# Mutating a minibinder against yeast chitin deacetylase 1

The target was the NodB homology domain of chitin deacetylase 1 from Saccharomyces cerevisiae: FKLSQTFDDGPAPATEALLKKLRQRTTFFVLGINTVNYPDIYEHILERGHLIGTHTWSHEFLPSLSNEEIVAQIEWSIWAMNATGKHFPKYFRPPYGAIDNRVRAIVKQFGLTVVLWDLDTFDWKLITNDDFRTEEEILMDINTWKGKRKGLILEHDGARRTVEVAIKINELIGSDQLTIA

The starting design was a 67-residue minibinder: MATPESIKAFFDEMYEQAANNEKVLKMYYAIVLNTLASYQEYGGSQEVIDHLEFLKVKTEKRLKEFQ

In silico complex, binder last:
């Protein structure tokens, strides 16, 4: 019954606060554009020994793109991660979880392993006006899952509010976390 | 580690991948514009800014060739 935190869409300024509080190795799926825009924060993720996968260059809905556009989204993200941190990712997470057989075939040609999630926090709703979720609702989900569920938790490290919740989730889960590797 | 040289080399490699496919080149152009704006706003390396301005012009010229 082990839960593992994973974080999409970083690095971002908020990511630094998360890195200071994480005691375990976790998993980040970074956007290539953000490694270029925040190369120092990206390097800090690597230095702390976290597992890092690619989340494409810029978070497009891949099934709607041409094959050439999909290749560019993936390849540019890999090149950016190499140029900024000398990292060659082994893992890929599709934006929106959106993947069909064509996208899978292209990802396979890059030698990347597709990683989805088992449990979604919907933490992005912490900052939405219409379908708002509270921190308390998210933490109730974590407590419900603890001891009953296992697998990968989907979170996002792009905003201060999501990072604040991510830190509390880390405290609740404790040392029982494992990375996907 | 990220250096001005590694960032410039990365954008040069992206251009070479994109140069012969109009759809991909349009994606590249948008990336160059967005990154240039980000570096100018946050005070990024002038060496990178100058190179992105060069790539902006180079990409615009290449896009016209598909017309």
């Amino acid at each position: 019954f082990k839960l593992s935190q994973t974080f999409d869409d970083g690095p971002a300024p908020a990511t630094e606060a998360l890195l200071k509080k994480l005691r375990q190795r976790t998993t980040f799926f970074v956007l290539g554009i953000n490694t270029v825009n925040y190369p120092d924060i990206y390097e800090h993720i690597l230095e702390r020994g976290h597992l890092i996968g690619t989340h494409t260059w810029s978070h497009e809905f891949l099934p709607s793109l041409s094959n050439e556009e999909i290749v560019a989204q993936i390849e540019w993200s890999i090149w950016a991660m190499n140029a900024t941190g000398k990292h060659f990712p082994k893992y890929f997470r599709p934006p929106y979880g959106a993947i069909d057989n064509r996208v899978r075939a292209i990802v396979k040609q890059f030698g990347l392993t597709v990683v989805l999630w088992d449990l979604d926090t919907f933490d992005w709703k912490l900052i939405t006006n219409d379908d708002f979720r509270t921190e308390e609702e998210i933490l109730m989900d974590i407590n419900t899952w603890k001891g009953k569920r296992k697998g990968l938790i989907l979170e996002h490290d792009g905003a201060r509010r999501t990072v604040e919740v991510a830190i509390k989730i880390n405290e609740l889960i404790g040392s029982d976390q494992l990375t996907i590797a | 580690m990220a250096t001005p040289e590694s960032i410039k080399a990365f954008f040069d490699e992206m251009y070479e991948q994109a140069a012969n496919n109009e759809k991909v080149l349009k994606m590249y152009y948008a990336i160059v514009l967005n990154t240039l704006a980000s570096y100018q706003e946050y005070g990024g390396s002038q060496e990178v800014i100058d190179h992105l301005e060069f790539l902006k012009v180079k990409t615009e010229k290449r896009l016209k060739e598909f017309q």

The site on the target was mostly helical. Its hydrophobic residues included Val36, Trp57, Trp76, Trp79, Ala80 and Ala83, and its polar ones included Asn37, Gln73, Thr84 and the acidic Glu43, Glu68 and Glu69.

Nothing was measured in a lab: every structure and every effect on binding was computed. Each variant was compared with the template, meaning the best design up to that point.

## Variant 1: M27K

Met27, in the binder's second helix, became lysine. Its contacts were unknown because the starting design could not be placed reliably on the target. The mutation was predicted to diminish binding and was dropped. The variant's placement was also uncertain, so no contact could explain the loss.

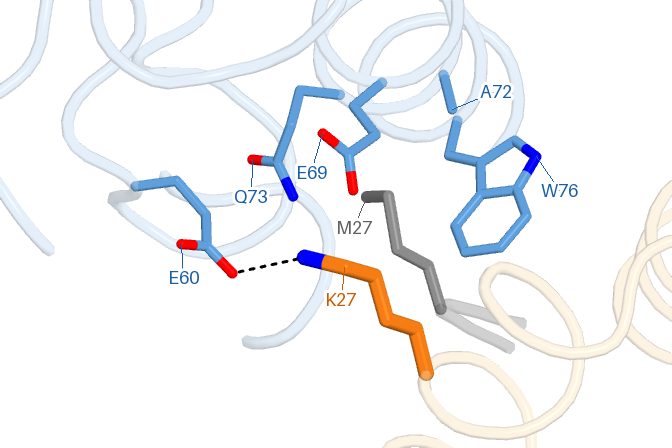
M27K, with the old side chain in gray, the new one in orange, and target residues including Glu69, Gln73 and Trp76 in blue. Each close-up shows one of several predicted models, with close polar atoms joined by dashes; the discussion ignores those that don't recur across predictions.

## Variant 2: N21K

Lysine replaced Asn21, a binder loop residue whose partners were likewise unknown. This variant was a poorer predicted binder, and the starting design remained the template. Without a dependable arrangement of the two chains, the cause stayed open.

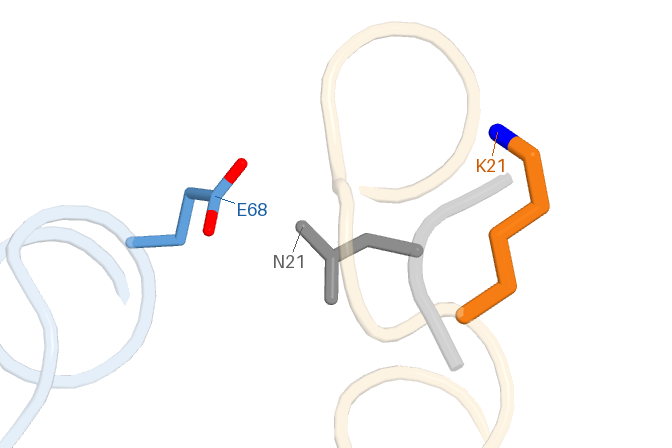
N21K, shown with target Glu68.

## Variant 3: Q17S

Gln17, in the binder's first helix and also without assignable contacts, was shortened to serine. The mutation was predicted to boost binding, and the variant became the template. The binder now had a defined position, with Ser17 hydrogen-bonded to target Trp76 and resting against target Trp79. A small polar side chain may have fitted beside these bulky rings where glutamine was too long.

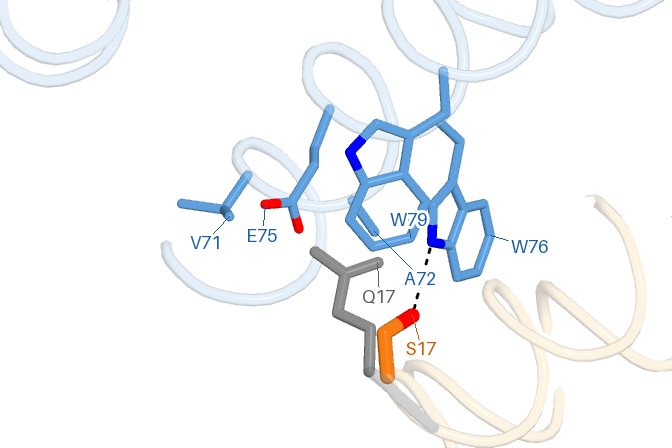
Q17S, with target residues including Glu75, Trp76 and Trp79.

## Variant 4: Y42F

This mutation removed the hydroxyl from Tyr42, which sat in the binder's second helix without a consistent target partner. Predicted binding was essentially unchanged, and the template stood. Phe42 only grazed target Tyr38. Binder Met1 gained a contact with target Lys86, while some second-helix packing against target Glu69 and Gln73 disappeared. The hydroxyl apparently contributed little.

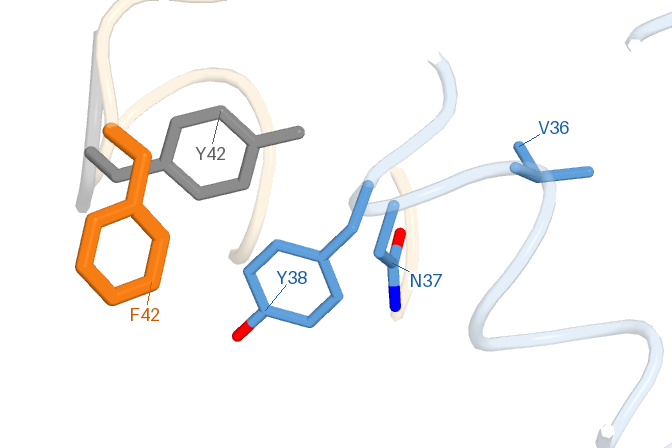
Y42F, with target Val36, Asn37 and Tyr38.

## Variant 5: I7Y, V24R and S38N

Three binder residues changed together. Ile7, in the first helix, had brushed target Val36. In the second helix, Val24 had lain against target Glu68, Glu69 and Trp76, and Ser38 had just reached target Asn37. The combination was probably a poorer predicted binder and was not kept.

Binder Tyr7 met target Ala83 and Thr84, hydrogen-bonding to the latter. Binder Arg24 touched target Ala72, hydrogen-bonded to the backbone of target Glu68 and formed a salt bridge with target Glu75. Binder Asn38 hydrogen-bonded to target Asn37. Polar groups must shed water to pair up, so these bonds may not have repaid their cost, but no single mutation could be blamed.

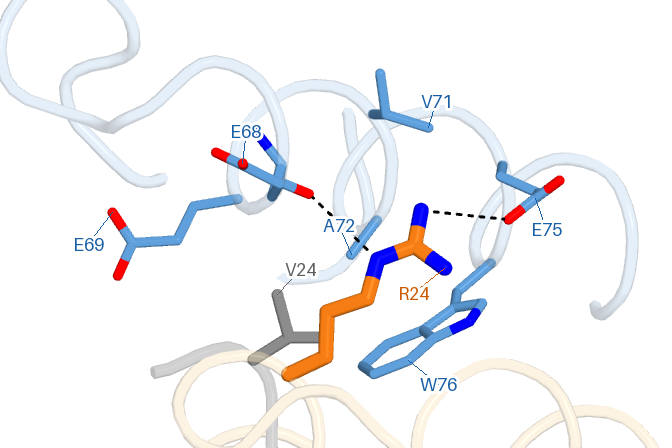
V24R, with target residues including Glu68, Ala72 and Glu75.

## Variant 6: V24F

Binder Val24, packed against target Glu68, Glu69 and Trp76, was now changed alone to phenylalanine. The result was a far better predicted binder and became the template. Phe24 kept both glutamate contacts and exchanged target Trp76 for Ala72. Its broad ring may have covered that alanine and the glutamates' carbon chains more fully. However, binder Ala18, Lys23 and Met27 each lost some packing, so the contacts did not account for the size of the gain.

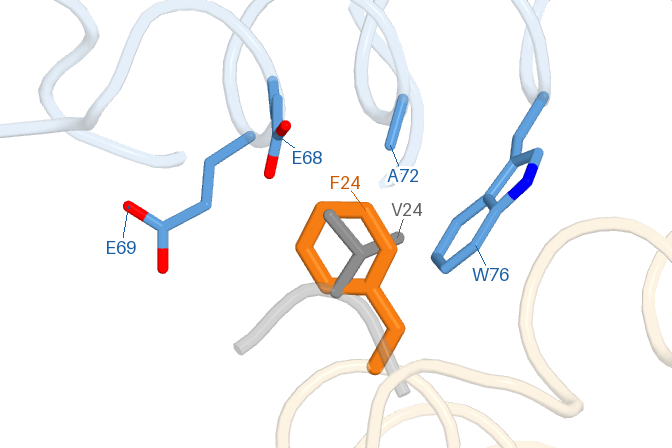
V24F, with target Glu68, Glu69, Ala72 and Trp76.

## Variant 7: G44R

Gly44, a binder loop residue with no lasting target contact, became arginine. This change was predicted to boost binding and was carried forward. Arg44 formed a salt bridge with target Asp40. A long, positively charged side chain plausibly helped by reaching a polar edge of the site that glycine could not, although the bridge itself need not have been the cause.

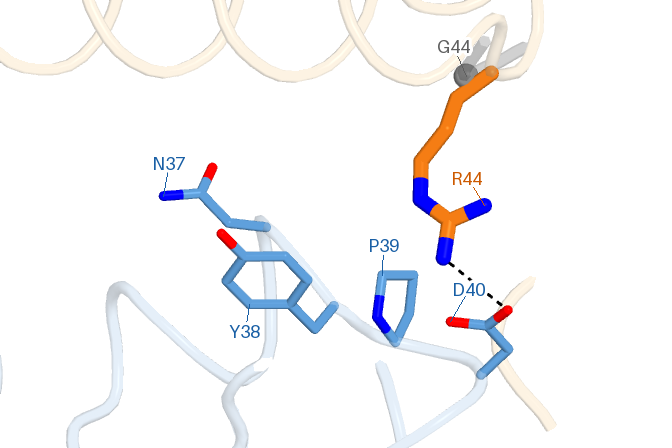
G44R, with target Asn37, Tyr38, Pro39 and Asp40.

## Variant 8: Y39M

Methionine replaced Tyr39, which had reached from the binder's second helix to hydrogen-bond with the backbone of target Val36. The mutation was predicted to diminish binding sharply, so tyrosine stayed. Met39 made only glancing contact with that valine. Its side chain could not donate a hydrogen bond, and exchanging a rigid, anchored ring for a flexible chain probably loosened this side of the interface.

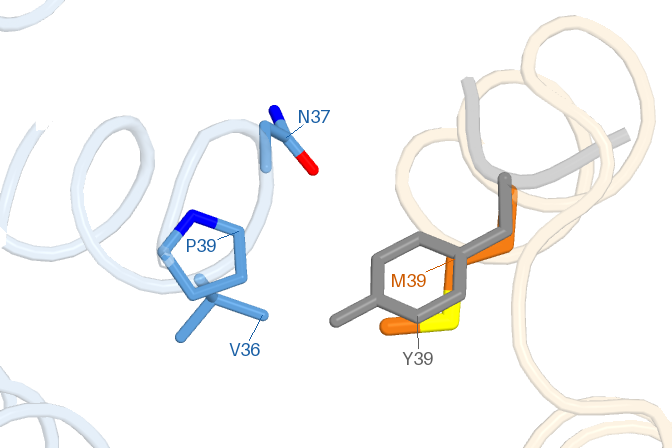
Y39M, with target Val36, Asn37 and Pro39.

## Variant 9: E13Q

Glu13, in the binder's first helix, leaned on target Trp79 and was changed to its neutral counterpart, glutamine. The variant was a better predicted binder and took over as template. Gln13 kept the same contact, so the benefit may have come from removing a negative charge beside an aromatic ring on an acidic surface. The salt bridge between binder Arg44 and target Asp40 disappeared, suggesting that it was dispensable.

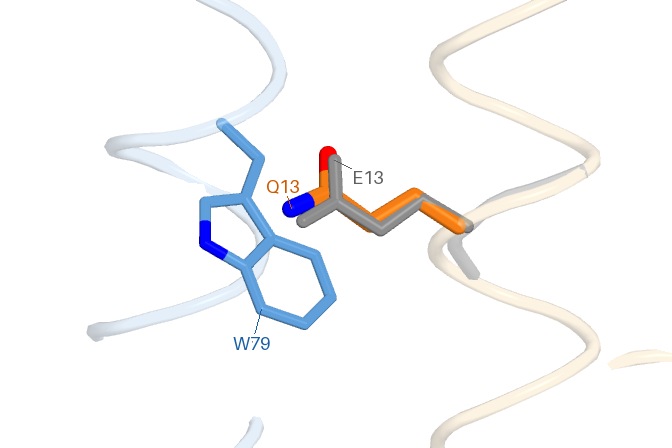
E13Q, shown with target Trp79.

## Variant 10: I31M

Ile31, in the binder's second helix, sat against target Trp57 and Trp76. Changing it to methionine was predicted to diminish binding, and the template kept isoleucine. Met31 still touched target Trp57 but left Trp76 for target Ile33 and Val36. In this template, the flexible side chain seemed to have traded useful tryptophan packing for less valuable contacts.

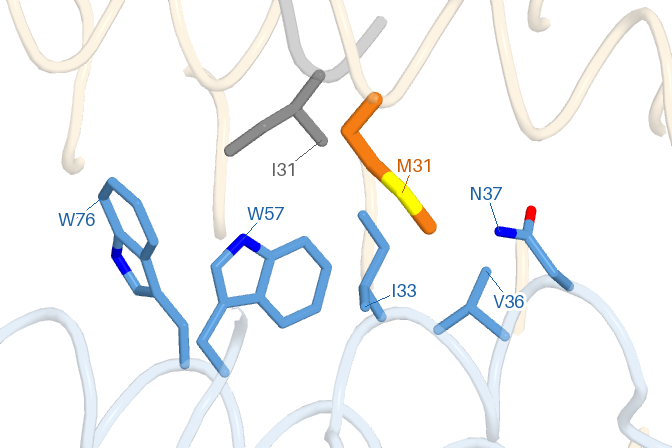
I31M, with target residues including Ile33, Val36, Trp57 and Trp76.

## Variant 11: F10L

Leucine replaced Phe10, which had extended from the binder's first helix across target Val36, Trp57, Trp79, Ala80 and Ala83. Predicted binding stayed about level, and the template was retained. Leu10 held only the last three of those partners. Meanwhile, binder Met14 gained packing with target Trp79, binder Lys23 met target Glu69, and binder Ser38 hydrogen-bonded to target Asn37. These adjustments may have offset the shorter reach of leucine.

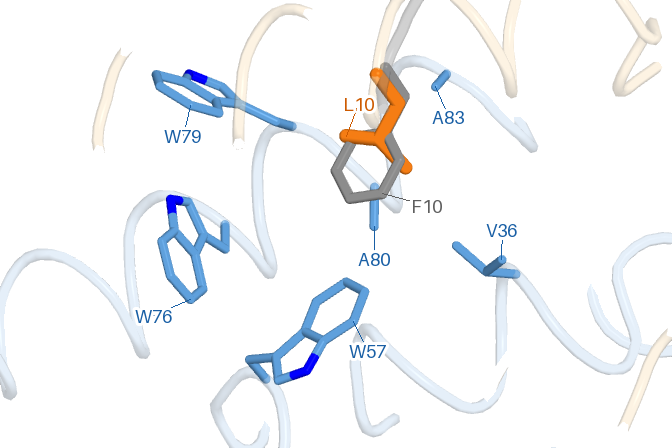
F10L, with target residues including Val36, Trp57, Trp79 and Ala83.

## Variant 12: A2Q

Ala2, in the binder's opening loop, became glutamine. The alanine had nestled against target Thr84, with a hydrogen bond joining their backbones. This gave a poorer predicted binder, which was set aside. Gln2 touched target Pro39 and Thr84 but lacked the backbone bond, perhaps because its larger side chain displaced the loop. The salt bridge from binder Arg44 to target Asp40 returned without rescuing the variant.

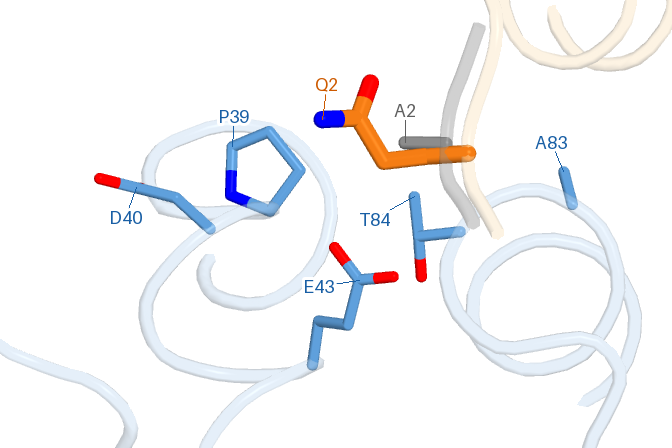
A2Q, with target residues including Pro39, Glu43 and Thr84.

## Variant 13: M1R, F10L and F24V

The mutations here fell at the binder's tip and in its first and second helices. Binder Met1 had touched target Glu43, binder Phe10 had covered the hydrophobic patch around target Trp57 and Trp79, and binder Phe24 had rested on target Glu68 and Glu69. Together, the changes were predicted to boost binding, and all three entered the template.

Binder Arg1 added a salt bridge to target Glu43, Leu10 lay against target Trp79, Ala80 and Ala83, and Val24 regained target Trp76. Binder Phe11, Met14 and Ala18 picked up target Trp57, Trp79 and Trp76, respectively, while binder Lys23 lost a salt bridge to target Glu69.

The new charge pair and wider tryptophan coverage were both plausible contributors, but the credit could not be divided. Notably, the set reversed the strongly favorable V24F. Either phenylalanine's advantage depended on its surroundings, or the other mutations outweighed its loss.

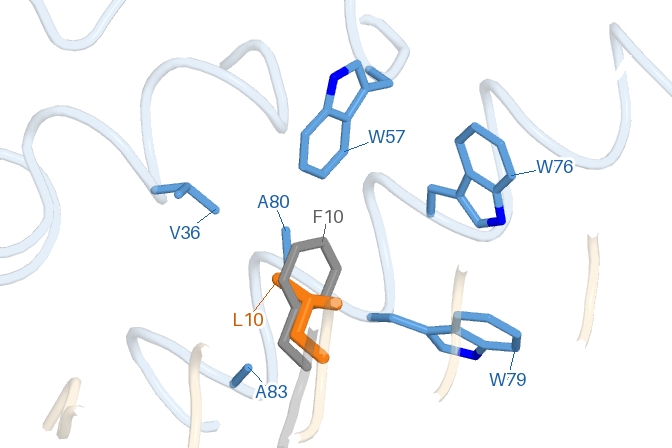
F10L within the triple mutation, with target residues including Trp79, Ala80 and Ala83.

## Variant 14: I31M

Binder Ile31, still against target Trp57 and Trp76, was changed to methionine in the updated template. This time predicted binding hardly moved, and isoleucine was retained. Met31 kept both tryptophans, although binder Phe11 and Ala18 lost their contacts with them. Read alongside variant 10, this suggested that staying in touch with target Trp76 mattered more at position 31 than which of the two side chains did it.

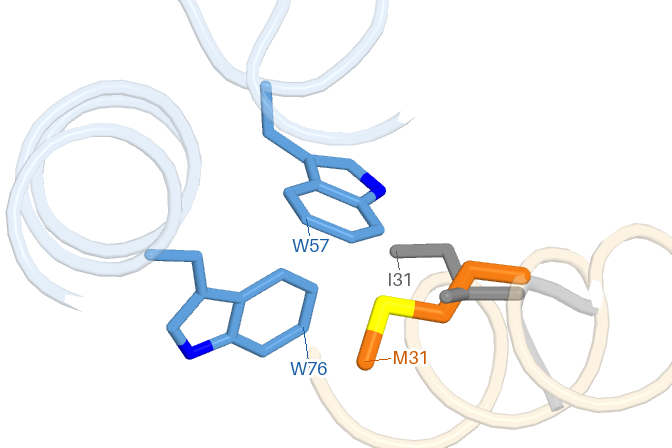
I31M, with target Trp57 and Trp76.

## The final design

Variant 13 was the best overall: RATPESIKALFDQMYESAANNEKVLKMYYAIVLNTLASYQEYGRSQEVIDHLEFLKVKTEKRLKEFQ

It differed from the start by M1R, F10L, E13Q, Q17S and G44R, with position 24 back at valine. It was a far better predicted binder than the starting design, and its interface was modelled with confidence.

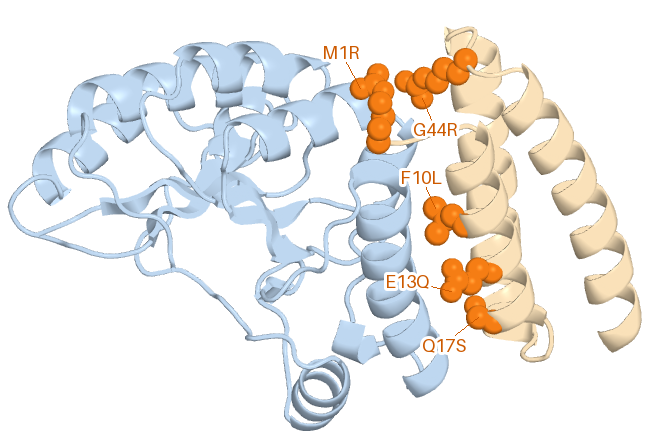
The final complex, with the target in pale blue, the binder in pale orange and the side chains that differ from the start as orange spheres.

## What this target wanted from a binder

The predictions favored a hydrophobic face over target Trp57, Trp76 and Trp79, supplied by binder Leu10, Phe11, Met14, Ala18, Val24, Met27, Tyr28 and Ile31. Several of these were never mutated, so their roles rested on modelled contacts alone. Position 10 accepted leucine or phenylalanine, and position 24 suited phenylalanine or, with accompanying mutations, valine. Beside the tryptophans, small polar serine was preferred at binder position 17 and neutral glutamine at 13.

At the edges, the predictions favored hydrogen bonds to the target's backbone, from binder Tyr39 to target Val36 and from the backbone of binder Ala2 to target Thr84. Arginine suited binder position 44 and, within a combination, position 1 opposite target Glu43.

The predictions argued against methionine at binder position 39, glutamine at 2 and lysine at 21 or 27, although the lysines were tried only in the starting design. Methionine at 31 was neutral at best. Extra salt bridges and hydrogen bonds did not by themselves ensure a better predicted binder.